The target is a putative amidase domain-containing protein from Negativicutes, possibly a single domain of it: MDLSFYDDFKNNVKKDEFYLSHGFNSQPQTVTFDRQKAVWYAHHYWSQINTHFPYLRDNDCTNFVSQCWNYAGIPVSEGWFCDKTASSHAWTLAGNFADYMVSRGYCRIAYSSTEANLGDVIQFYNDSDGWHHSAIITAKDENGNLKYSAHSDPHCDRDLSEVYPGQGEQIRFLCPYNAY

The starting design is a 70-residue minibinder: MPLLSDEELRELAEFVKEKLGPERPDMIISAEELRSFTPEQLRAAVAVYLKELPESSLIRRLFRKVFFGQ

Backbone model:
């Protein structure tokens, strides 16, 4: 078992002052999710890098949505963090992100686009890679059709209908509790 | 009416730490955190644990209790 990210996280926190000074520990019932902040972050950073976070070439898509949800109000923790020296699997990997957020009580999973709202994370599944891609819902048209934004395959407000169901991957939505 | 007793929450938290913690340290959770969950949150968390530990008699029992009242 590799726990080096815990050691690196603790050492960086002890040095204090860098970007993780907020939100290290909270109860799920007191955490609120600001949908407008999630969308604003995604619209601002979909095609550029926030230099407070490392660029993670192979794990960029989930790193991006983690940044959106952190900006929206989800606190970092020993299990969900990213700094210059280390990141947790829940911050960078689609499946681990979902397991963490659900088991920590931050969100539920929905499989219908009718349950999704702005700031929710959408994830894509195939048999070869499992849950392998994360993006964020950033617009909904007057008919309820969803649009998403992504960093690793850069898009801003791409119509979900361009890829689903036509590309054949299963989708799910991670829907935060206590969102406004 | 809590779905699980304080003793059951403590047992669950310790079991998850022991069985999932080595490979999934992000899954480590305290009984106090679990106590703060709504029924929906607790059911969702236990469903994640069952997916990860499908053969555990403890997780299967707690799953039945939180979903079906048994």
């Amino acid at each position: 078992m590799d726990l080096s990210f815990y050691d690196d996280f603790k050492n960086n926190v002890k040095k204090d002052e860098f970007y993780l000074s907020h939100g290290f520990n909270s109860q799920p019932q007191t955490v609120t999710f600001d949908r407008q902040k999630a969308v604003w972050y995604a619209h601002h950073y979909w095609s550029q890098i926030n230099t407070h976070f490392p660029y993670l070439r192979d794990n960029d898509c989930t790193n991006f949505v983690s940044q959106c949800w952190n900006y929206a109000g989800i606190p970092v923790s020993e299990g969900w963090f990213c700094d210059k020296t280390a990141s947790s699997h829940a911050w960078t990997l689609a499946g681990n992100f979902a397991d963490y957020m659900v088991s920590r009580g931050y969100c539920r999973i929905a499989y219908s686009s009718t349950e999704a709202n702005l700031g929710d994370v959408i994830q894509f599944y195939n048999d070869s890679d499992g849950w392998h891609h994360s993006a964020i819902i950033t617009a909904k048209d007057e008919n309820g059709n969803l649009k998403y934004s992504a960093h690793s395959d850069p898009h801003c407000d791409r119509d979900l209908s361009e890829v689903y169901p036509g590309q054949g991957e299963q989708i799910r939505f991670l829907c935060p509790y206590n969102a406004y | 009416m809590p779905l699980l007793s304080d003793e059951e929450l403590r047992e669950l938290a310790e079991f998850v730490k022991e069985k999932l913690g080595p490979e999934r340290p992000d899954m480590i959770i305290s009984a106090e955190e679990l106590r703060s969950f709504t029924p929906e949150q607790l059911r969702a968390a236990v469903a994640v644990y069952l997916k990860e530990l499908p053969e555990s008699s403890l997780i299967r029992r707690l799953f039945r209790k939180v979903f079906f009242g048994q």

The site centres on a target helix bearing N96, D99, Y100, V102, S103 and R104, followed by G105 in a loop and R108 in a strand. Target P28, Q29, G79, A90 and Y177 lie around it. The binder meets this surface with its second and third helices and the loops preceding them.

All structures and binding effects described here come from computation, and none has been measured. Each design is compared with the parent, the best design up to that point.

## Design 1: positions 28 and 44

I28->V + A44->M is predicted to diminish binding sharply. In the parent, the backbone of loop residue I28 hydrogen-bonds to target R104, while A44 on helix 3 grazes target V102. The mutant cannot be placed reliably, so its contacts are unknown. Valine keeps the same backbone groups, which makes crowding by the longer methionine a plausible but untested cause.

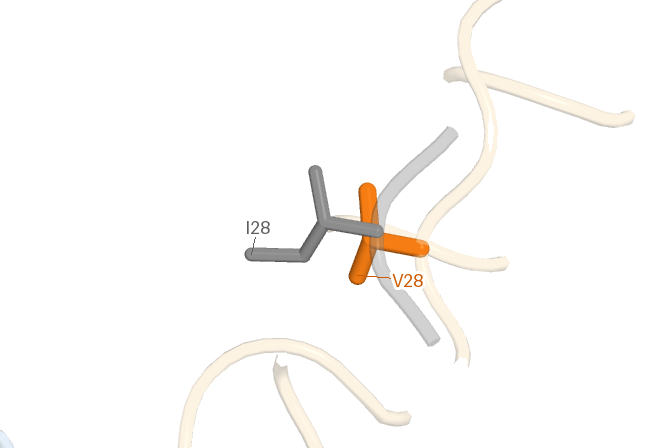
I28->V on the parent's pose, with the old side chain gray and the new one orange; target residues, blue in these close-ups, are too distant to appear. Here and below, any dashes link polar atoms that lie close in one sampled model; the description keeps to bonds found in a majority of the models.

## Design 2: positions 26 and 37

With D26->E + F37->G, predicted binding is much weaker. The parent's D26 lies against target G79, A90 and Y100 and makes a backbone hydrogen bond to R104. Binder F37, also in a loop, covers target S103, R104 and G105. No dependable pose emerges. Glycine removes the ring and glutamate pushes the charge outward, and either could unsettle the fit.

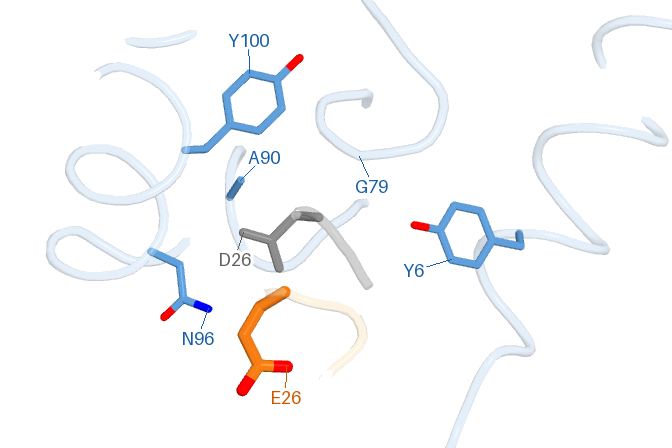
D26->E on the parent's pose, with target G79, A90 and Y100.

## Design 3: positions 36 and 37

S36->A + F37->M is predicted to impair binding severely. In the parent, S36 on helix 2 rests against target Q29. Alanine drops its hydroxyl, while methionine trades the neighbouring flat ring for a flexible chain. The pose becomes uncertain, suggesting that hydrophobic character alone may not replace F37.

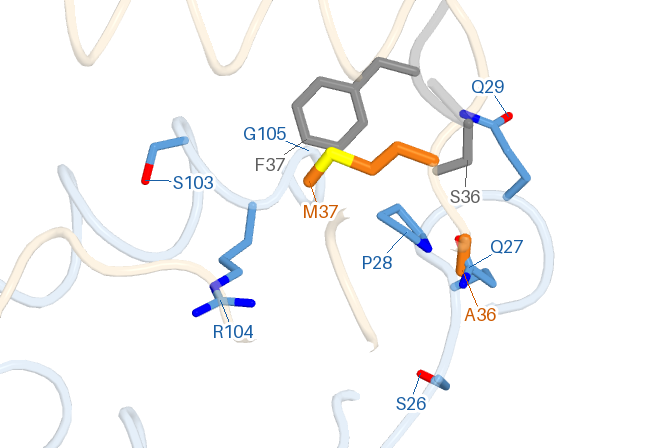
S36->A + F37->M on the parent's pose, with target Q29, S103, R104 and G105.

## Design 4: positions 40 and 49

The modelled interface deteriorates greatly with E40->L + Y49->S. Both positions lie on helix 3, where the parent's E40 leans on target Y177 and its Y49 just reaches target S103. The mutant has no reliable placement. These modest contacts hardly explain so large a loss, and the parent stays unchanged.

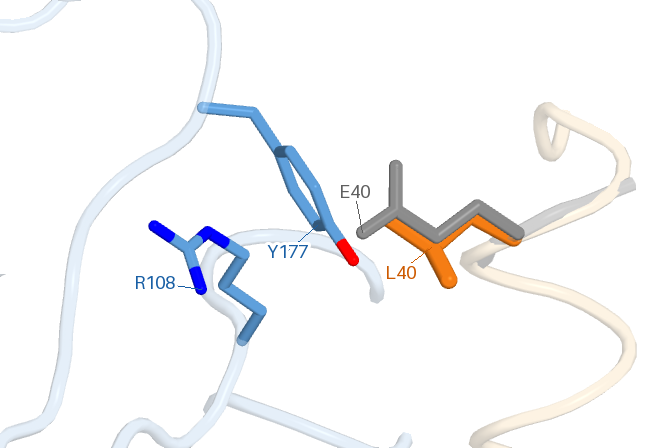
E40->L on the parent's pose, with target R108 and Y177.

## Design 5: positions 28 and 29

I28->V + I29->P is predicted to boost binding. Binder residue 28 gives up its backbone hydrogen bond and now only brushes target R104. Binder residue 29, formerly skimming target S103, settles against R104 as proline, whose ring may also steady the loop.

Elsewhere, binder R24 meets target N96, Y49 rests on target S103, and E40 forms a salt bridge with target R108, while D26 leaves target A90. Neither mutation can be credited alone, but valine evidently is tolerated here, which adds to the suspicion of A44->M in design 1. This design becomes the parent.

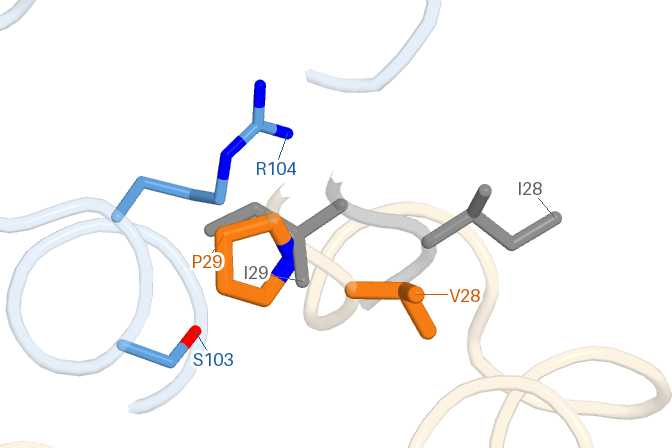
I28->V + I29->P, with target S103 and R104.

## Design 6: positions 40 and 51

Predicted binding is far weaker after E40->L + K51->Q. In the parent, these helix 3 residues form salt bridges, E40 with target R108 and K51 with target D99. Neutral replacements can sustain neither pairing, which may be why no convincing pose is found.

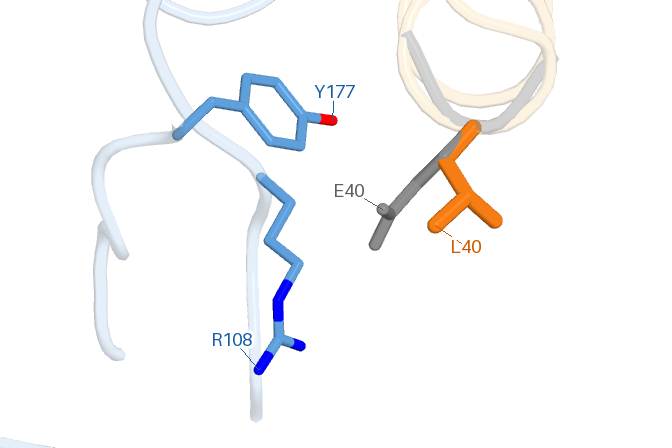
E40->L on the parent's pose, with target R108 and Y177.

## Design 7: positions 45 and 52

A45->I + E52->K is predicted to diminish binding greatly. On the parent's helix 3, A45 sits against target S103 and E52 lies near the like charge of target D99. Lysine should relieve that repulsion, yet the binder has no clear placement. The branched isoleucine may be too bulky, although its effect is not isolated.

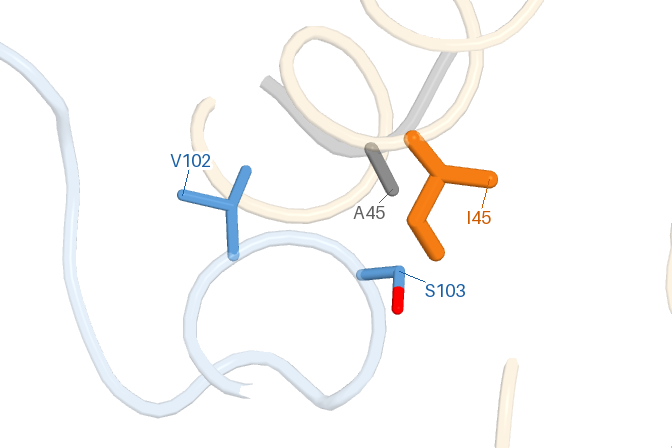
A45->I on the parent's pose, with target V102 and S103.

## Design 8: positions 45 and 49

With A45->L + Y49->N, the modelled interface deteriorates badly. Both parent residues press on target S103 from successive turns of helix 3. Leucine adds bulk at one point and asparagine removes a ring at the other, so the uncertain pose could reflect a poor match of shapes.

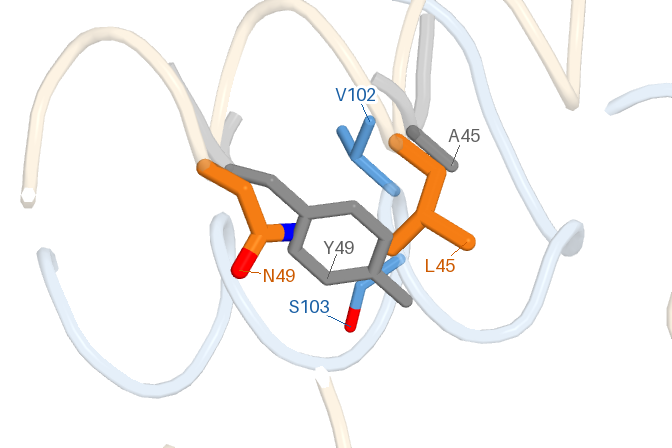
A45->L + Y49->N on the parent's pose, with target V102 and S103.

## Design 9: positions 33 and 37

E33->Q + F37->I is predicted to impair binding heavily. The parent engages target R104 through a salt bridge from E33 on helix 2 and through the F37 ring, which also covers target G105. The mutant's pose is unresolved. Glutamine lacks the charge and isoleucine the flat face, both features that suit an arginine.

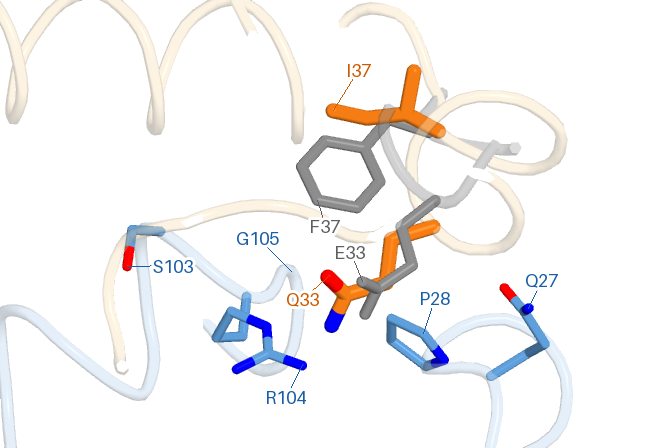
E33->Q + F37->I on the parent's pose, with target S103, R104 and G105.

## Design 10: positions 41 and 45

Q41->M + A45->G leaves predicted binding much weaker. The parent's Q41, on helix 3, hydrogen-bonds to the backbone of target G105 and nestles against G105 and Y177. Methionine cannot donate that bond, while glycine removes the methyl group facing target S103 and may loosen the helix. No trustworthy pose remains.

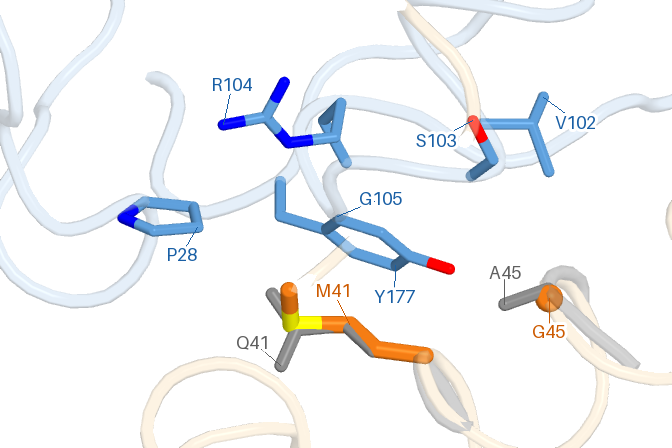
Q41->M + A45->G on the parent's pose, with target S103, G105 and Y177.

## Design 11: positions 41 and 52

The modelled interface deteriorates sharply with Q41->Y + E52->P. Tyrosine can form hydrogen bonds, but its hydroxyl lies farther out than the amide that reaches target G105. Proline removes the unfavourable charge near target D99 but tends to disrupt helices. Either could account for the lack of a settled pose.

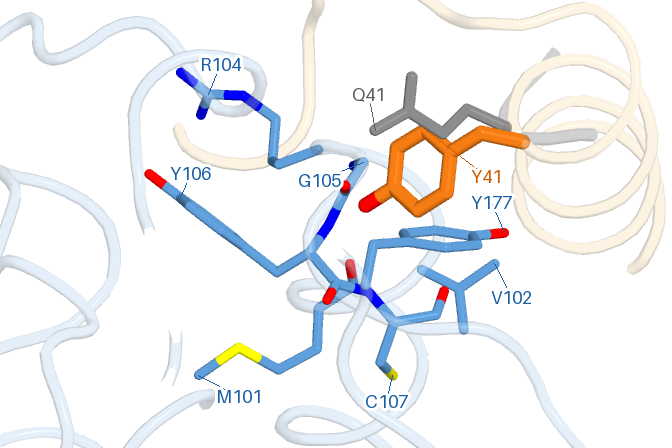
Q41->Y on the parent's pose, with target V102, G105 and Y177.

## Design 12: positions 27 and 41

M27->Q + Q41->Y is predicted to diminish binding severely. The parent's M27 reaches from a loop to lie against target D99, and glutamine makes this position more polar. The pose is again uncertain. Q41->Y recurs with a different partner, which points toward the tyrosine without proving it responsible.

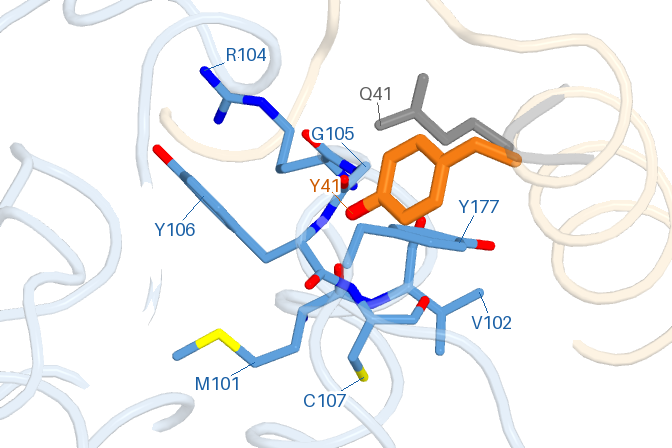
Q41->Y on the parent's pose, with target V102, G105 and Y177.

## Design 13: positions 44 and 52

A44->G + E52->Y is predicted to improve binding. Where glutamate faced a like charge, binder Y52 now lies against target D99 and hydrogen-bonds to it. Binder G44 still grazes target V102 but no longer reaches Y177.

Binder E40 adds close contact with target R108, and V48 with target S103, while the salt bridge from binder R24 to D99 and the contact from Y49 to S103 are lost. Replacing repulsion with a hydrogen bond is a plausible source of the gain, though glycine may contribute. Both mutations pass into the new parent.

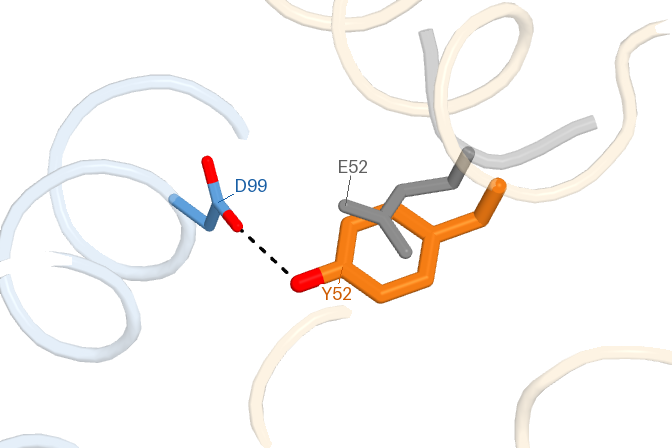
E52->Y, with target D99.

## Design 14: positions 41 and 45

Predicted binding is far weaker with Q41->V + A45->Y. In this parent, Q41 hydrogen-bonds to target Q29 as well as to the G105 backbone, and valine's side chain can do neither. Tyrosine puts a large ring where a methyl group meets target S103. The mutant cannot be positioned with confidence.

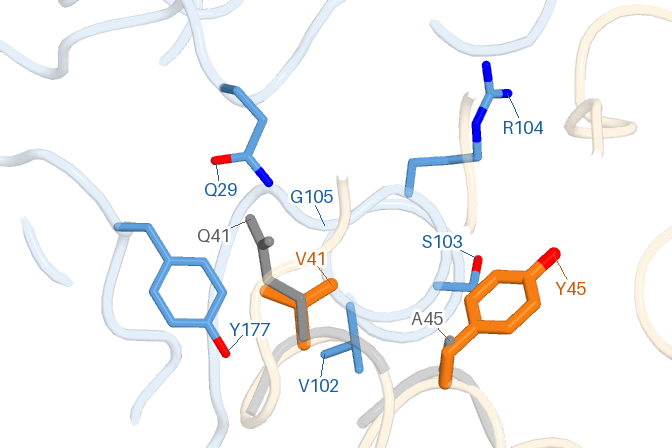
Q41->V + A45->Y on the parent's pose, with target Q29, S103, G105 and Y177.

## Design 15: positions 29 and 45

P29->I + A45->F is predicted to impair binding greatly. Here the new contacts can be read. Binder F45 still rests on target S103, but the restored I29 only skims target S103 and R104, losing proline's close fit against the arginine. Binder D26 loses its backbone hydrogen bond to R104, R24 leaves target N96, and F37 leaves S103. The ring may wedge the surfaces apart, the loop may slacken without proline, or both.

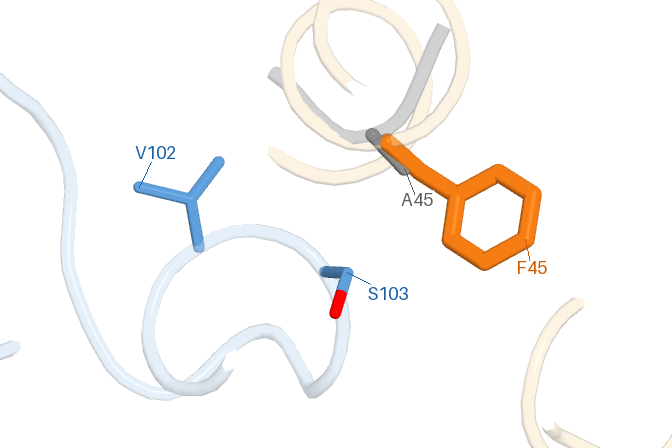
A45->F, with target V102 and S103.

## Design 16: positions 26 and 40

With D26->T + E40->K, the modelled interface deteriorates severely. Threonine puts a neutral, branched side chain where the parent's D26 fits against target G79 and Y100. Lysine replaces the acidic partner of target R108 with a positive charge. The pose is indeterminate, but repulsion is a reasonable suspect.

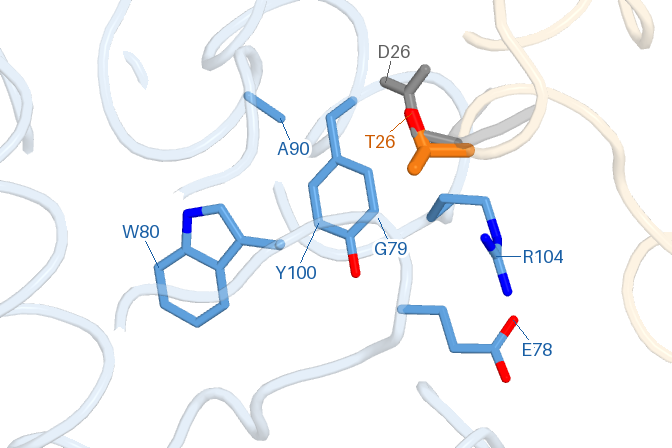
D26->T on the parent's pose, with target G79, Y100 and R104.

## Design 17: positions 37 and 45

F37->L + A45->V is predicted to diminish binding sharply. Both parent residues contact target S103, and F37 extends over R104 and G105. Although the replacements remain hydrophobic, no reliable pose results, suggesting that shape matters on this patch.

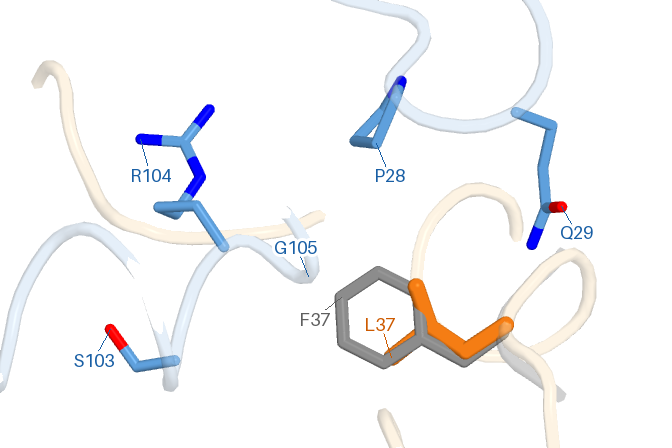
F37->L on the parent's pose, with target S103, R104 and G105.

## What the target favors

Design 13 is the best overall, carrying I28->V + I29->P + A44->G + E52->Y. Its predicted binding is far stronger than that of the starting design, and its interface is modelled with confidence.

Final sequence: MPLLSDEELRELAEFVKEKLGPERPDMVPSAEELRSFTPEQLRGAVAVYLKYLPESSLIRRLFRKVFFGQ

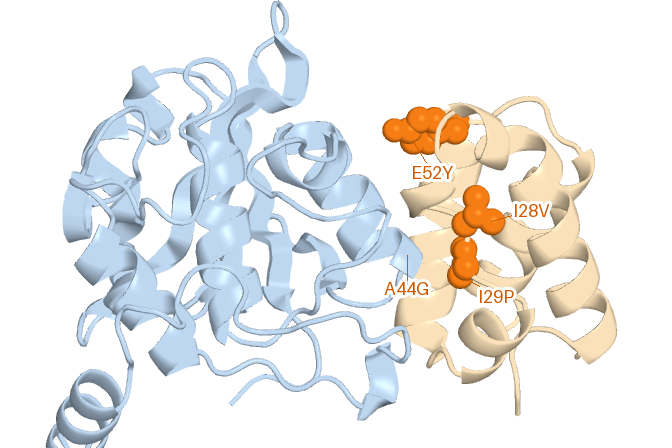
The final complex, with the target pale blue, the binder pale orange and the side chains that differ from the start as orange spheres.

Because every design changes a pair of residues, preferences at single positions are inferences. Around target S103, R104 and G105, the predictions favor a flat aromatic ring at binder position 37, proline at 29, an acid at 33 and the backbone hydrogen bond from D26. Glutamine at 41 supplies an amide for target Q29 and the G105 backbone. Position 45 appears to need alanine, since every larger residue tried, and glycine too, accompanies much weaker predicted binding. Position 44 seems best kept small.

At the charged parts of the site, the predictions favor glutamate at binder position 40 for target R108, and lysine at 51 with tyrosine at 52 for target D99, supported by packing from binder M27 and V48. They argue against an acid at 52, a neutral or positive residue at 40, added bulk at 44 or 45, and giving up the ring of F37 or the amide of Q41.